# Fitting a minibinder to cyclic pyranopterin monophosphate synthase

The surface this binder covers is a helix with charged and nonpolar side chains, flanked by a loop on one side and a short stretch of strand on the other. It belongs to bacterial cyclic pyranopterin monophosphate synthase, an enzyme of molybdenum cofactor biosynthesis.

Target sequence: MTKKLSHYDSEGRARMVDVSSKRQTAREAEASAFVRMKPAVLRALPSNPKGDPLEVARMAGIMGAKRTSELIPMCHPLPLSHIAVTLRVCENGVAIASKVKTTAETGVEMEALVAASVAALTVYDMCKALDKGIEIREVMLERKSGGKSGDYERKKKRK

Starting minibinder, 64 residues: MAFTPEEEESIERLLRRMITNGYIADARRFLEQFLEDNDDDSPESRRRWREIFNRALRAYRRRQ

Co-folded model of the target and the binder:
């Protein structure tokens, strides 16, 4: 059974999290996403005339993390100290990883998720003319540390 | 937080490629979004980025 969600009262109504009494601590989060597409589209990435989709998506993800509170209504602005987005070409798509750090009263899980998500959407947008079947898959939190709710690390599974 | 020097090099490279290939409006919009997100928003920084853009644009126009 998961803990009570901080964005809902006992009747299930949405509410903002009150962070005025929390200590500022070092907090980190990592997220991932995968963008599935045809191998031929992957080979065409460097020749995109508007720029390499991986390079554009990296910058878009970083900018997205900075704008998380503008996109996710229950998230407060946080003073981010580190944002990293990496993208790697795989056989059937692009693997995306994000890492975000802050010193604040709340965690940065959403900032990491937004960074990975915006990067994935950017890859999609720049490649969609070549492959209508692109799928964004498995947007997930991979790890977080700091805060009262404790640390989390996603356990990898072998196939 | 401010963009790193490597991230700034990436932005400059992207702007030059868009402009060189004739995507001037896209490049201008991208630059404006970058400047809005850049914590280093001094007048000097803004002038530097606009000079980068304008130099690439002049080079594009000479080849038309």
């Amino acid at each position: 059974m998961t803990k009570k969600l901080s964005h809902y009262d006992s009747e299930g109504r949405a509410r903002m999290v009150d962070v005025s009494s929390k200590r500022q601590t070092a907090r980190e989060a990592e997220a991932s996403a995968f963008v599935r597409m045809k191998p031929a589209v992957l080979r065409a990435l460097p020749s995109n005339p508007k720029g390499d989709p991986l390079e554009v998506a990296r910058m878009a993800g970083i900018m997205g993390a900075k704008r998380t509170s503008e996109l996710i209504p229950m998230c407060h602005p946080l003073p981010l100290s580190h944002i990293a987005v990496t993208l790697r070409v795989c056989e059937n798509g692009v693997a995306i990883a994000s890492k975000v750090k802050t010193t604040a009263e709340t965690g940065v899980e959403m900032e990491a998720l937004v960074a990975a998500s915006v990067a994935a959407l950017t890859v999609y947008d720049m490649c969609k003319a070549l492959d209508k079947g692109i799928e964004i898959r498995e947007v997930m939190l991979e790890r977080k540390s700091g805060g009262k709710s404790g640390d989390y690390e996603r356990k990898k599974k072998r196939k | 937080m401010a963009f790193t020097p490597e991230e700034e090099e990436s932005i400059e490279r992207l702007l030059r490629r868009m402009i060189t290939n004739g995507y001037i409006a896209d490049a201008r919009r991208f630059l404006e979004q970058f400047l809005e997100d850049n914590d280093d928003d001094s007048p000097e920084s803004r002038r530097r980025w606009r000079e980068i853009f304008n130099r690439a644009l002049r080079a594009y126009r000479r080849r038309q």

The structures and binding effects here are all model predictions, so experiments might show something different.

The target helix offers a nonpolar strip of V56, M59, I62 and M63, bordered by E55, R58, K66 and R67. The loop before it holds P49, K50 and G51, while L80 to I83 lead into the strand. Each variant is compared with the reference, meaning the best design so far, which at first is the starting binder.

## The K50 loop and its neighbours

N21L changes an asparagine in the binder's first helix that rests against target P49 and hydrogen bonds to its backbone. Should N21L be adopted, the target is predicted to be held far more weakly. No reliable bound arrangement emerges, so the cause is uncertain, though leucine may be too bulky a nonpolar group for this spot.

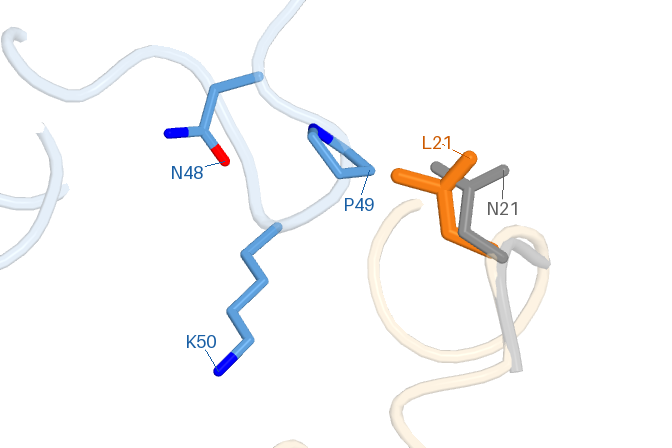
N21L laid onto the earlier design's pose, with the old side chain in gray, the new one in orange and target N48, P49 and K50 in blue. The close-ups each come from a single predicted structure, whose polar contacts are dashed; the text follows the consensus of the predictions, so the two can differ.

N21F replaces the same asparagine, beside target P49, with an aromatic ring. Swapped into the reference, it severely impairs predicted binding. Again the binder cannot be placed with confidence, which suggests that the starting design has trouble fitting large nonpolar side chains against this loop.

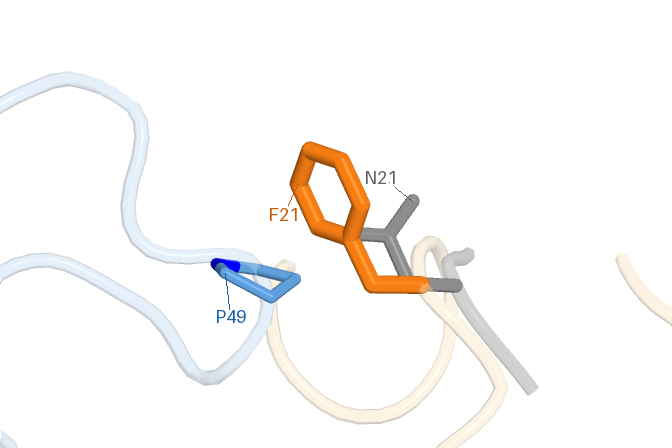
N21F beside target P49.

D26Q removes the charge from an aspartate in the binder's second helix that forms a salt bridge with target K50. With this mutation, the binder ends up binding far worse in the model. There is no trustworthy complex to inspect, but the charge pair plausibly helps the starting design settle onto the loop.

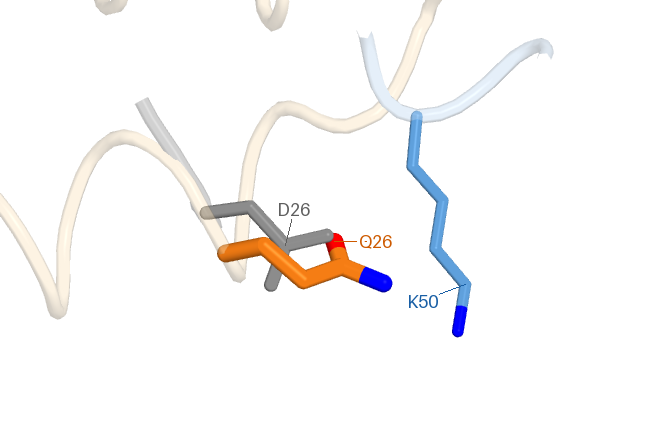
D26Q with target K50.

L14E puts a carboxylate in the binder's first helix, where leucine lies against target E55 and V56. Once L14E is made, the modelled interaction is undermined. The glutamate keeps those neighbours and hydrogen bonds to the backbone of target D52, but binder S10 loses its packing against target E55, and binder E6 now sits near that like charge. An acid probably suits neither the nonpolar valine nor the acidic residues around it.

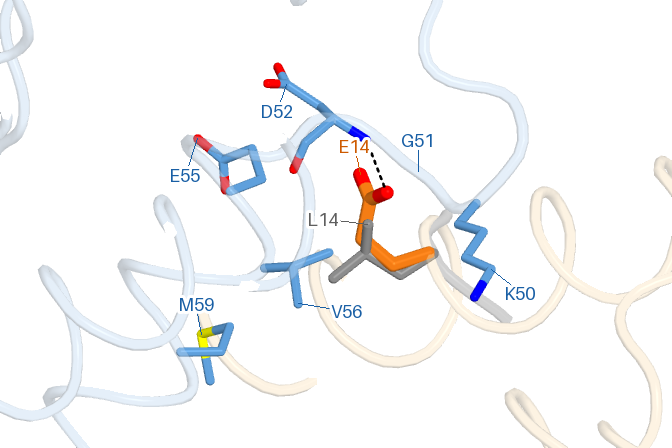
L14E among target D52, E55, V56 and M59.

R17F exchanges a first-helix arginine that leans on target G51 and hydrogen bonds to the backbone of P46 and N48. The mutation seems to diminish predicted affinity sharply. No dependable pose remains, perhaps because a rigid ring cannot follow the loop's exposed backbone as a flexible, polar side chain can. The starting design is still the reference.

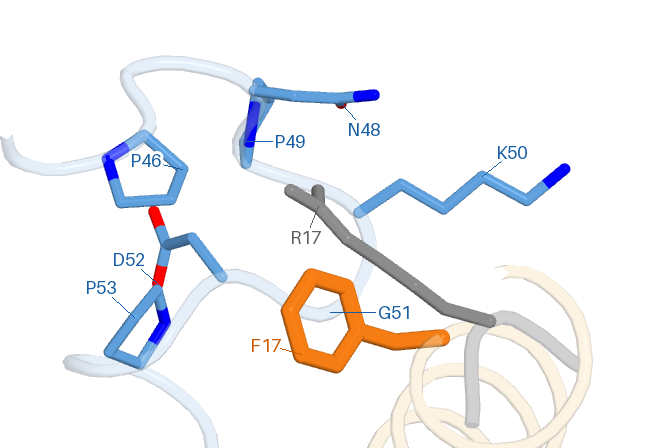
R17F beside the target loop, including P46, N48 and G51.

## Along the target helix

L14I keeps the binder residue facing target E55 and V56 nonpolar, but moves its branch point closer to the backbone. The L14I mutant is expected to bind the target more avidly than the reference. Isoleucine retains the leucine's contacts and also reaches target M59, so it likely fits the nonpolar strip more fully. L14I is carried forward.

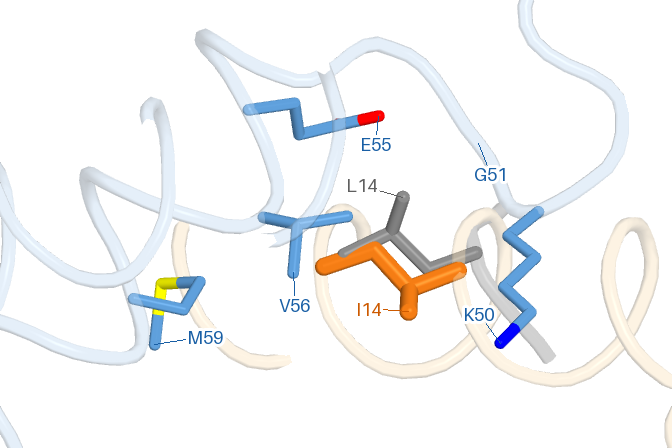
L14I with target E55, V56 and M59.

E7D shortens an acidic side chain early in the first helix, where glutamate lies across target M59 and I62. Should E7D be adopted, the target is predicted to be held more tightly.

The aspartate still touches M59 and forms a salt bridge with target R58, which gives up its pairing with binder E6. Binder S10 gains a hydrogen bond to R58, while binder F3 now meets target I62 and binder M1 meets target K66. The likely benefit is a better sorting of chemistry, with the acid facing a positive charge and a ring covering the nonpolar isoleucine. E7D joins the reference.

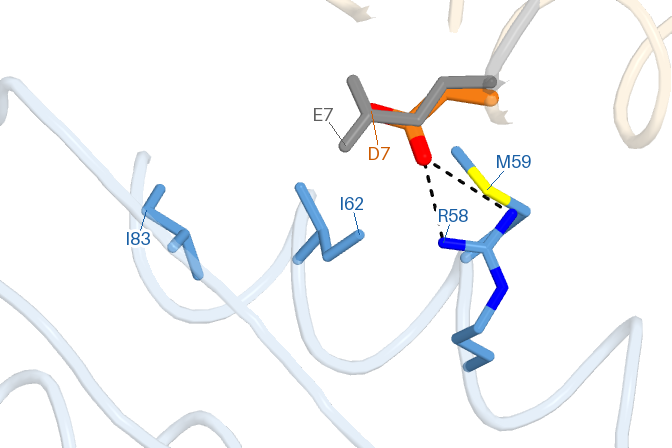
E7D with target R58, M59 and I62.

M18W/D37L alters both ends of the strip. Binder M18, in the first helix, rests on target K50. Binder D37, in the second, touches target M63, forms a salt bridge with R67 and hydrogen bonds through its own backbone to K66. Swapped into the reference, the pair boosts computed binding.

The tryptophan stays on K50, hydrogen bonds to its backbone and extends to target V56. The leucine keeps the backbone bond and lies against M63, K66 and R67, whose long side chains all offer nonpolar surface. Elsewhere, binder M1 gains a main-chain hydrogen bond with target L80, while binder R17 and N21 lose some contact with the loop. Broader packing probably outweighs the lost salt bridge, although neither mutation can be credited alone. Both are carried forward.

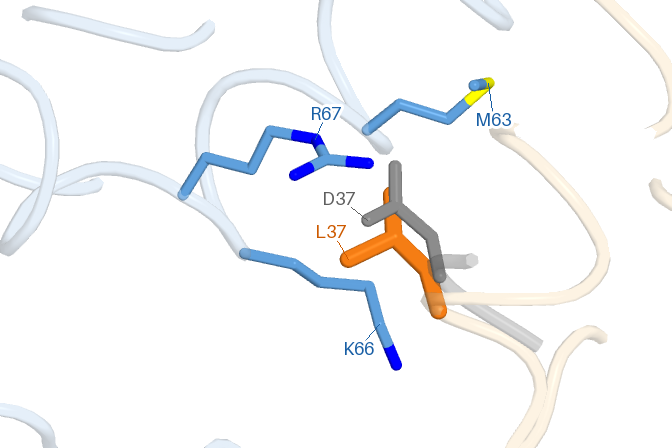
D37L against target M63, K66 and R67.

## The strand and the binder's amino terminus

M1V shortens the binder's first residue, whose backbone hydrogen bonds to target K66 and L80 and which nestles along L80, S81, H82 and I83. With M1V, the binder ends up with about the same predicted binding as before. Valine loses touch with H82 but preserves the backbone bonds, which may matter more than side-chain length. The reference keeps its methionine.

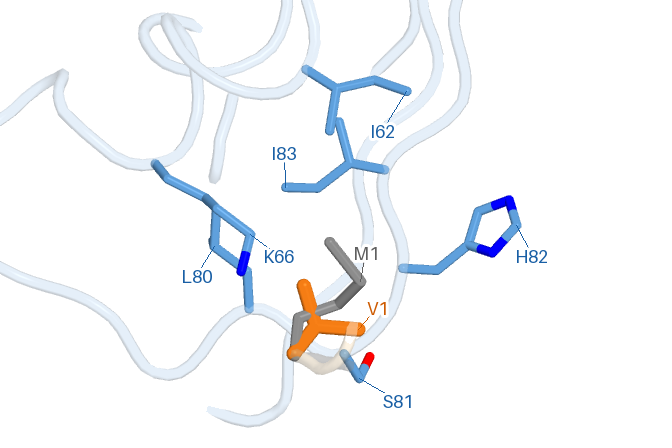
M1V near target K66 and L80 to I83.

M1S/F34V puts a small polar residue at that same strand contact and trims a second-helix phenylalanine that only grazes target M63. Once both mutations are made, the modelled interaction is preserved at roughly the reference level.

Serine keeps the backbone bonds but packs only against target S81, and valine remains marginal to M63. Binder Q33 gains contact with M63 as binder F3 loses target I62. This fits a mainly backbone role for position 1, although the changes could be offsetting each other. Neither is kept.

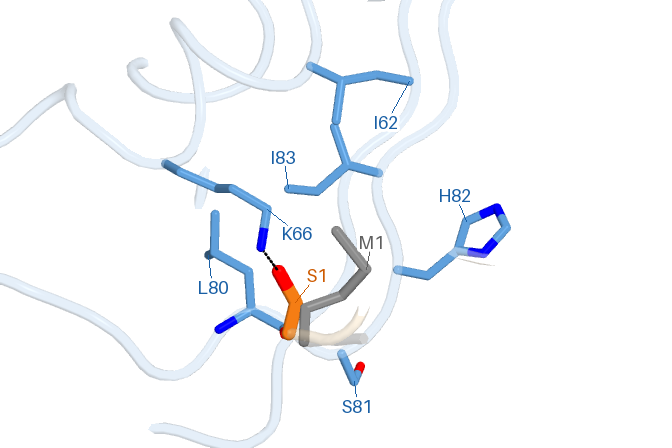
M1S near target K66 and L80 to I83.

## Around E55 and R58

E6K reverses the charge of a first-helix glutamate that now simply rests against target R58. It seems to leave predicted affinity intact. Lysine lies against R58 too, despite the like charge, possibly because its flexible tip can stay in water. The reference is unchanged.

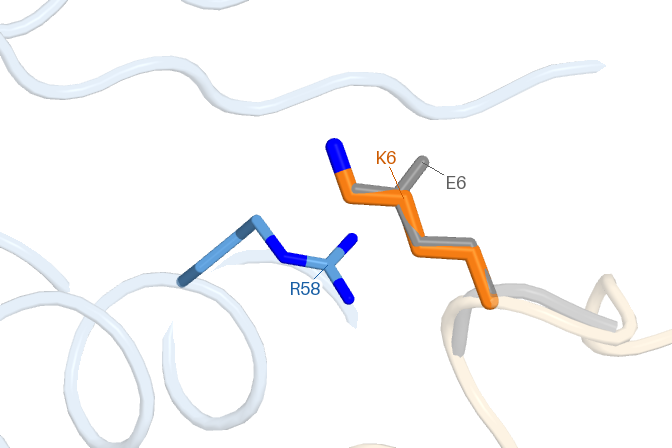
E6K beside target R58.

S10K/W18M lengthens one first-helix residue and returns another to methionine. Binder S10 hydrogen bonds to target E55 and R58 and fits against E55 and M59, while binder W18 spans target K50 and V56. This mutant is expected to bind far less avidly than the reference.

The lysine merely brushes R58, with none of the serine's hydrogen bonds. The methionine touches K50 but loses its backbone and V56. Binder R17, N21 and Y23 recover some loop contacts, apparently too little to compensate. Either mutation could be responsible, and both are dropped.

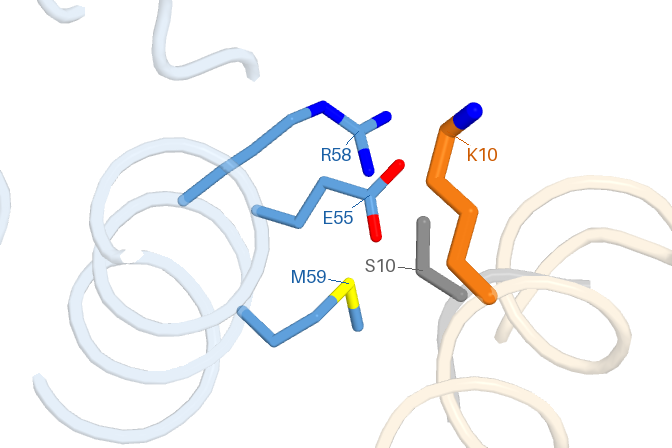
S10K with target E55, R58 and M59.

## The rim and the nonpolar strip

S42T adds a methyl group to a binder loop residue that has no lasting contact with the target. Should it be adopted, the target is predicted to be held about equally tightly. Threonine also stays clear of the interface, which probably explains the result, and serine is retained.

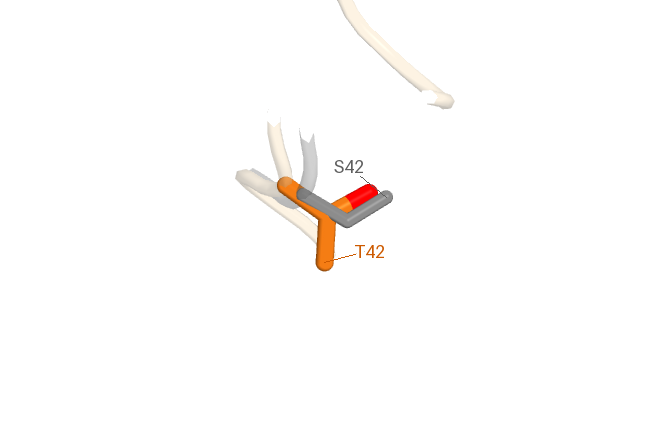
S42T, with no target residue close enough to be drawn.

N21V revisits the binder asparagine that still hydrogen bonds to the backbone of target P49. Swapped into the reference, it does not appreciably alter computed binding. Valine only skims P49, and binder R17 picks up a hydrogen bond to that backbone. Valine may fit where the larger leucine and phenylalanine do not, or the improved reference may simply be more forgiving. N21 stays.

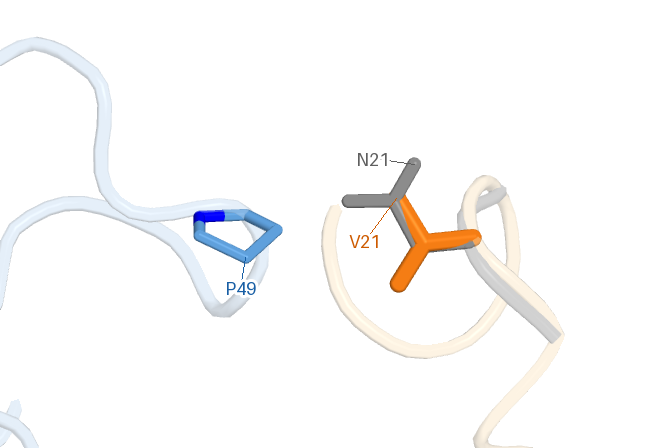
N21V beside target P49.

I14F/E36D enlarges the binder isoleucine seated on target E55, V56 and M59, and shortens the second-helix glutamate paired with target R67. As for this combination, the binder ends up binding far worse in the model. Phenylalanine has the same neighbours as isoleucine, but aspartate makes no stable contact with the target. The lost salt bridge, an awkwardly fitting ring or both could explain the drop, and the reference stands.

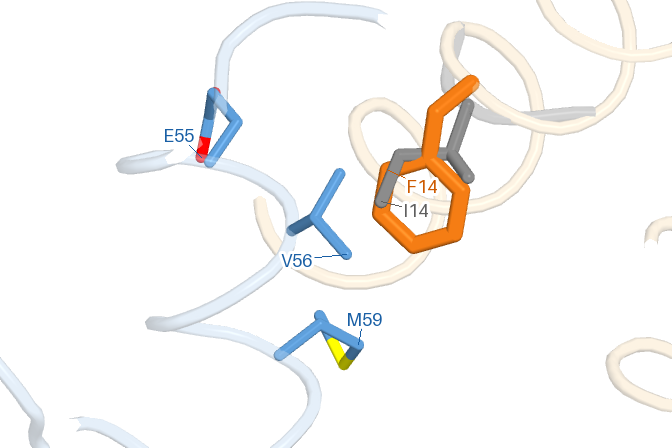
I14F against target E55, V56 and M59.

R13K swaps one positive side chain for another in the first helix, where arginine forms a salt bridge with target E55. The mutation seems to leave modelled affinity essentially intact. Lysine keeps the bridge and also lies against E55, suggesting that charge matters more here than shape. Arginine remains in the reference.

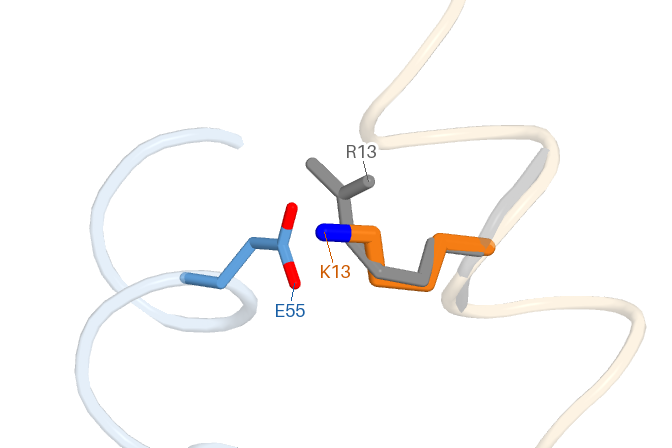
R13K with target E55.

F34Q/L37W changes the binder's second helix, where F34 lightly touches target M63 and L37 sits against target M63, K66 and R67. Once these mutations are made, the predicted interaction is badly undermined.

Glutamine only grazes target M59 and M63. Tryptophan holds on to K66 and R67 and reaches target E70, but leaves M63. Binder F3 also loses target M59 and I62, and binder M1 loses its bond to target L80. The bulky ring, the newly polar position 34 or both may shift the binder on the strip. Neither mutation is kept.

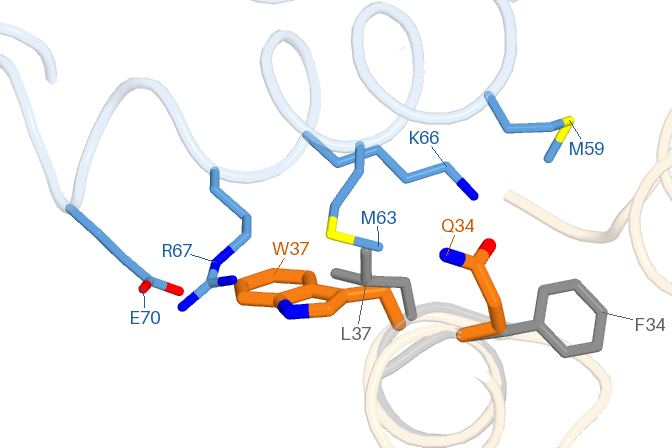
F34Q/L37W with target M59, M63, K66, R67 and E70.

N21G removes the side chain of the binder asparagine that bonds to the backbone of target P49. The N21G mutant is expected to bind much as the reference does. Glycine makes no persistent contact, and binder W18 loses its packing on target K50. The asparagine's hydrogen bond therefore looks dispensable in this background, though the reference stays as it is.

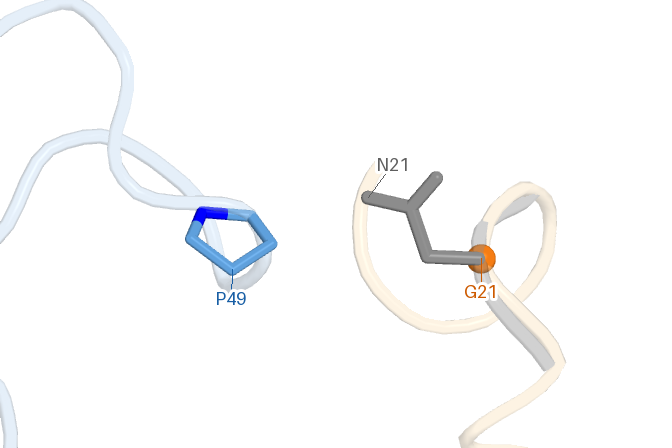
N21G beside target P49.

## The interface as a whole

The best design is E7D/L14I/M18W/D37L, which has a confidently modelled interface and is predicted to bind far better than the starting binder.

Final sequence: MAFTPEDEESIERILRRWITNGYIADARRFLEQFLELNDDDSPESRRRWREIFNRALRAYRRRQ

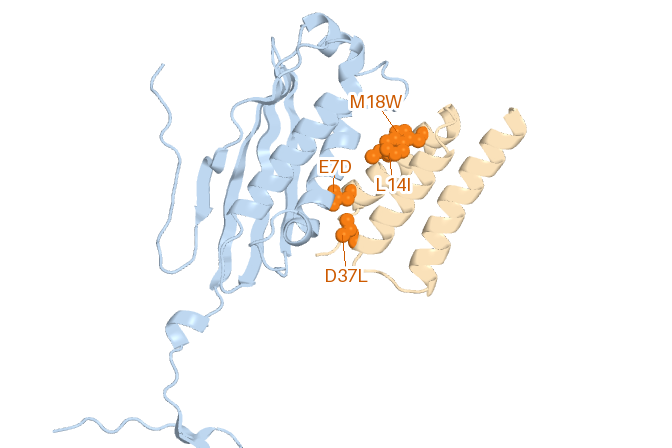
The final complex, with the target in pale blue, the binder in pale orange and side chains that differ from the start as orange spheres.

The predictions favor nonpolar cover for the target's strip from V56 to M63, supplied by binder F3, I11, I14, F30 and L37. At position 14, isoleucine does better than leucine, and glutamate does worse. Binder W18 and L37 are favored as a pair, one reaching the target's K50 loop and the other lying along its K66 and R67.

Around the strip, they favor polar partners of suitable reach: aspartate at binder position 7 for target R58, and a positive residue at 13 for target E55. Binder S10, between E55 and R58, and binder E36, opposite target R67, also look worth keeping, though that evidence comes from paired mutations. Position 1 seems to work mainly through its backbone, and positions 6 and 42 tolerate the changes tried.

The predictions argue against S10K/W18M, I14F/E36D and F34Q/L37W, each of which includes a bulkier residue facing the target helix. Near the loop, at least in the starting binder, they also disfavor neutralizing D26, making R17 aromatic, or placing a large nonpolar side chain at position 21.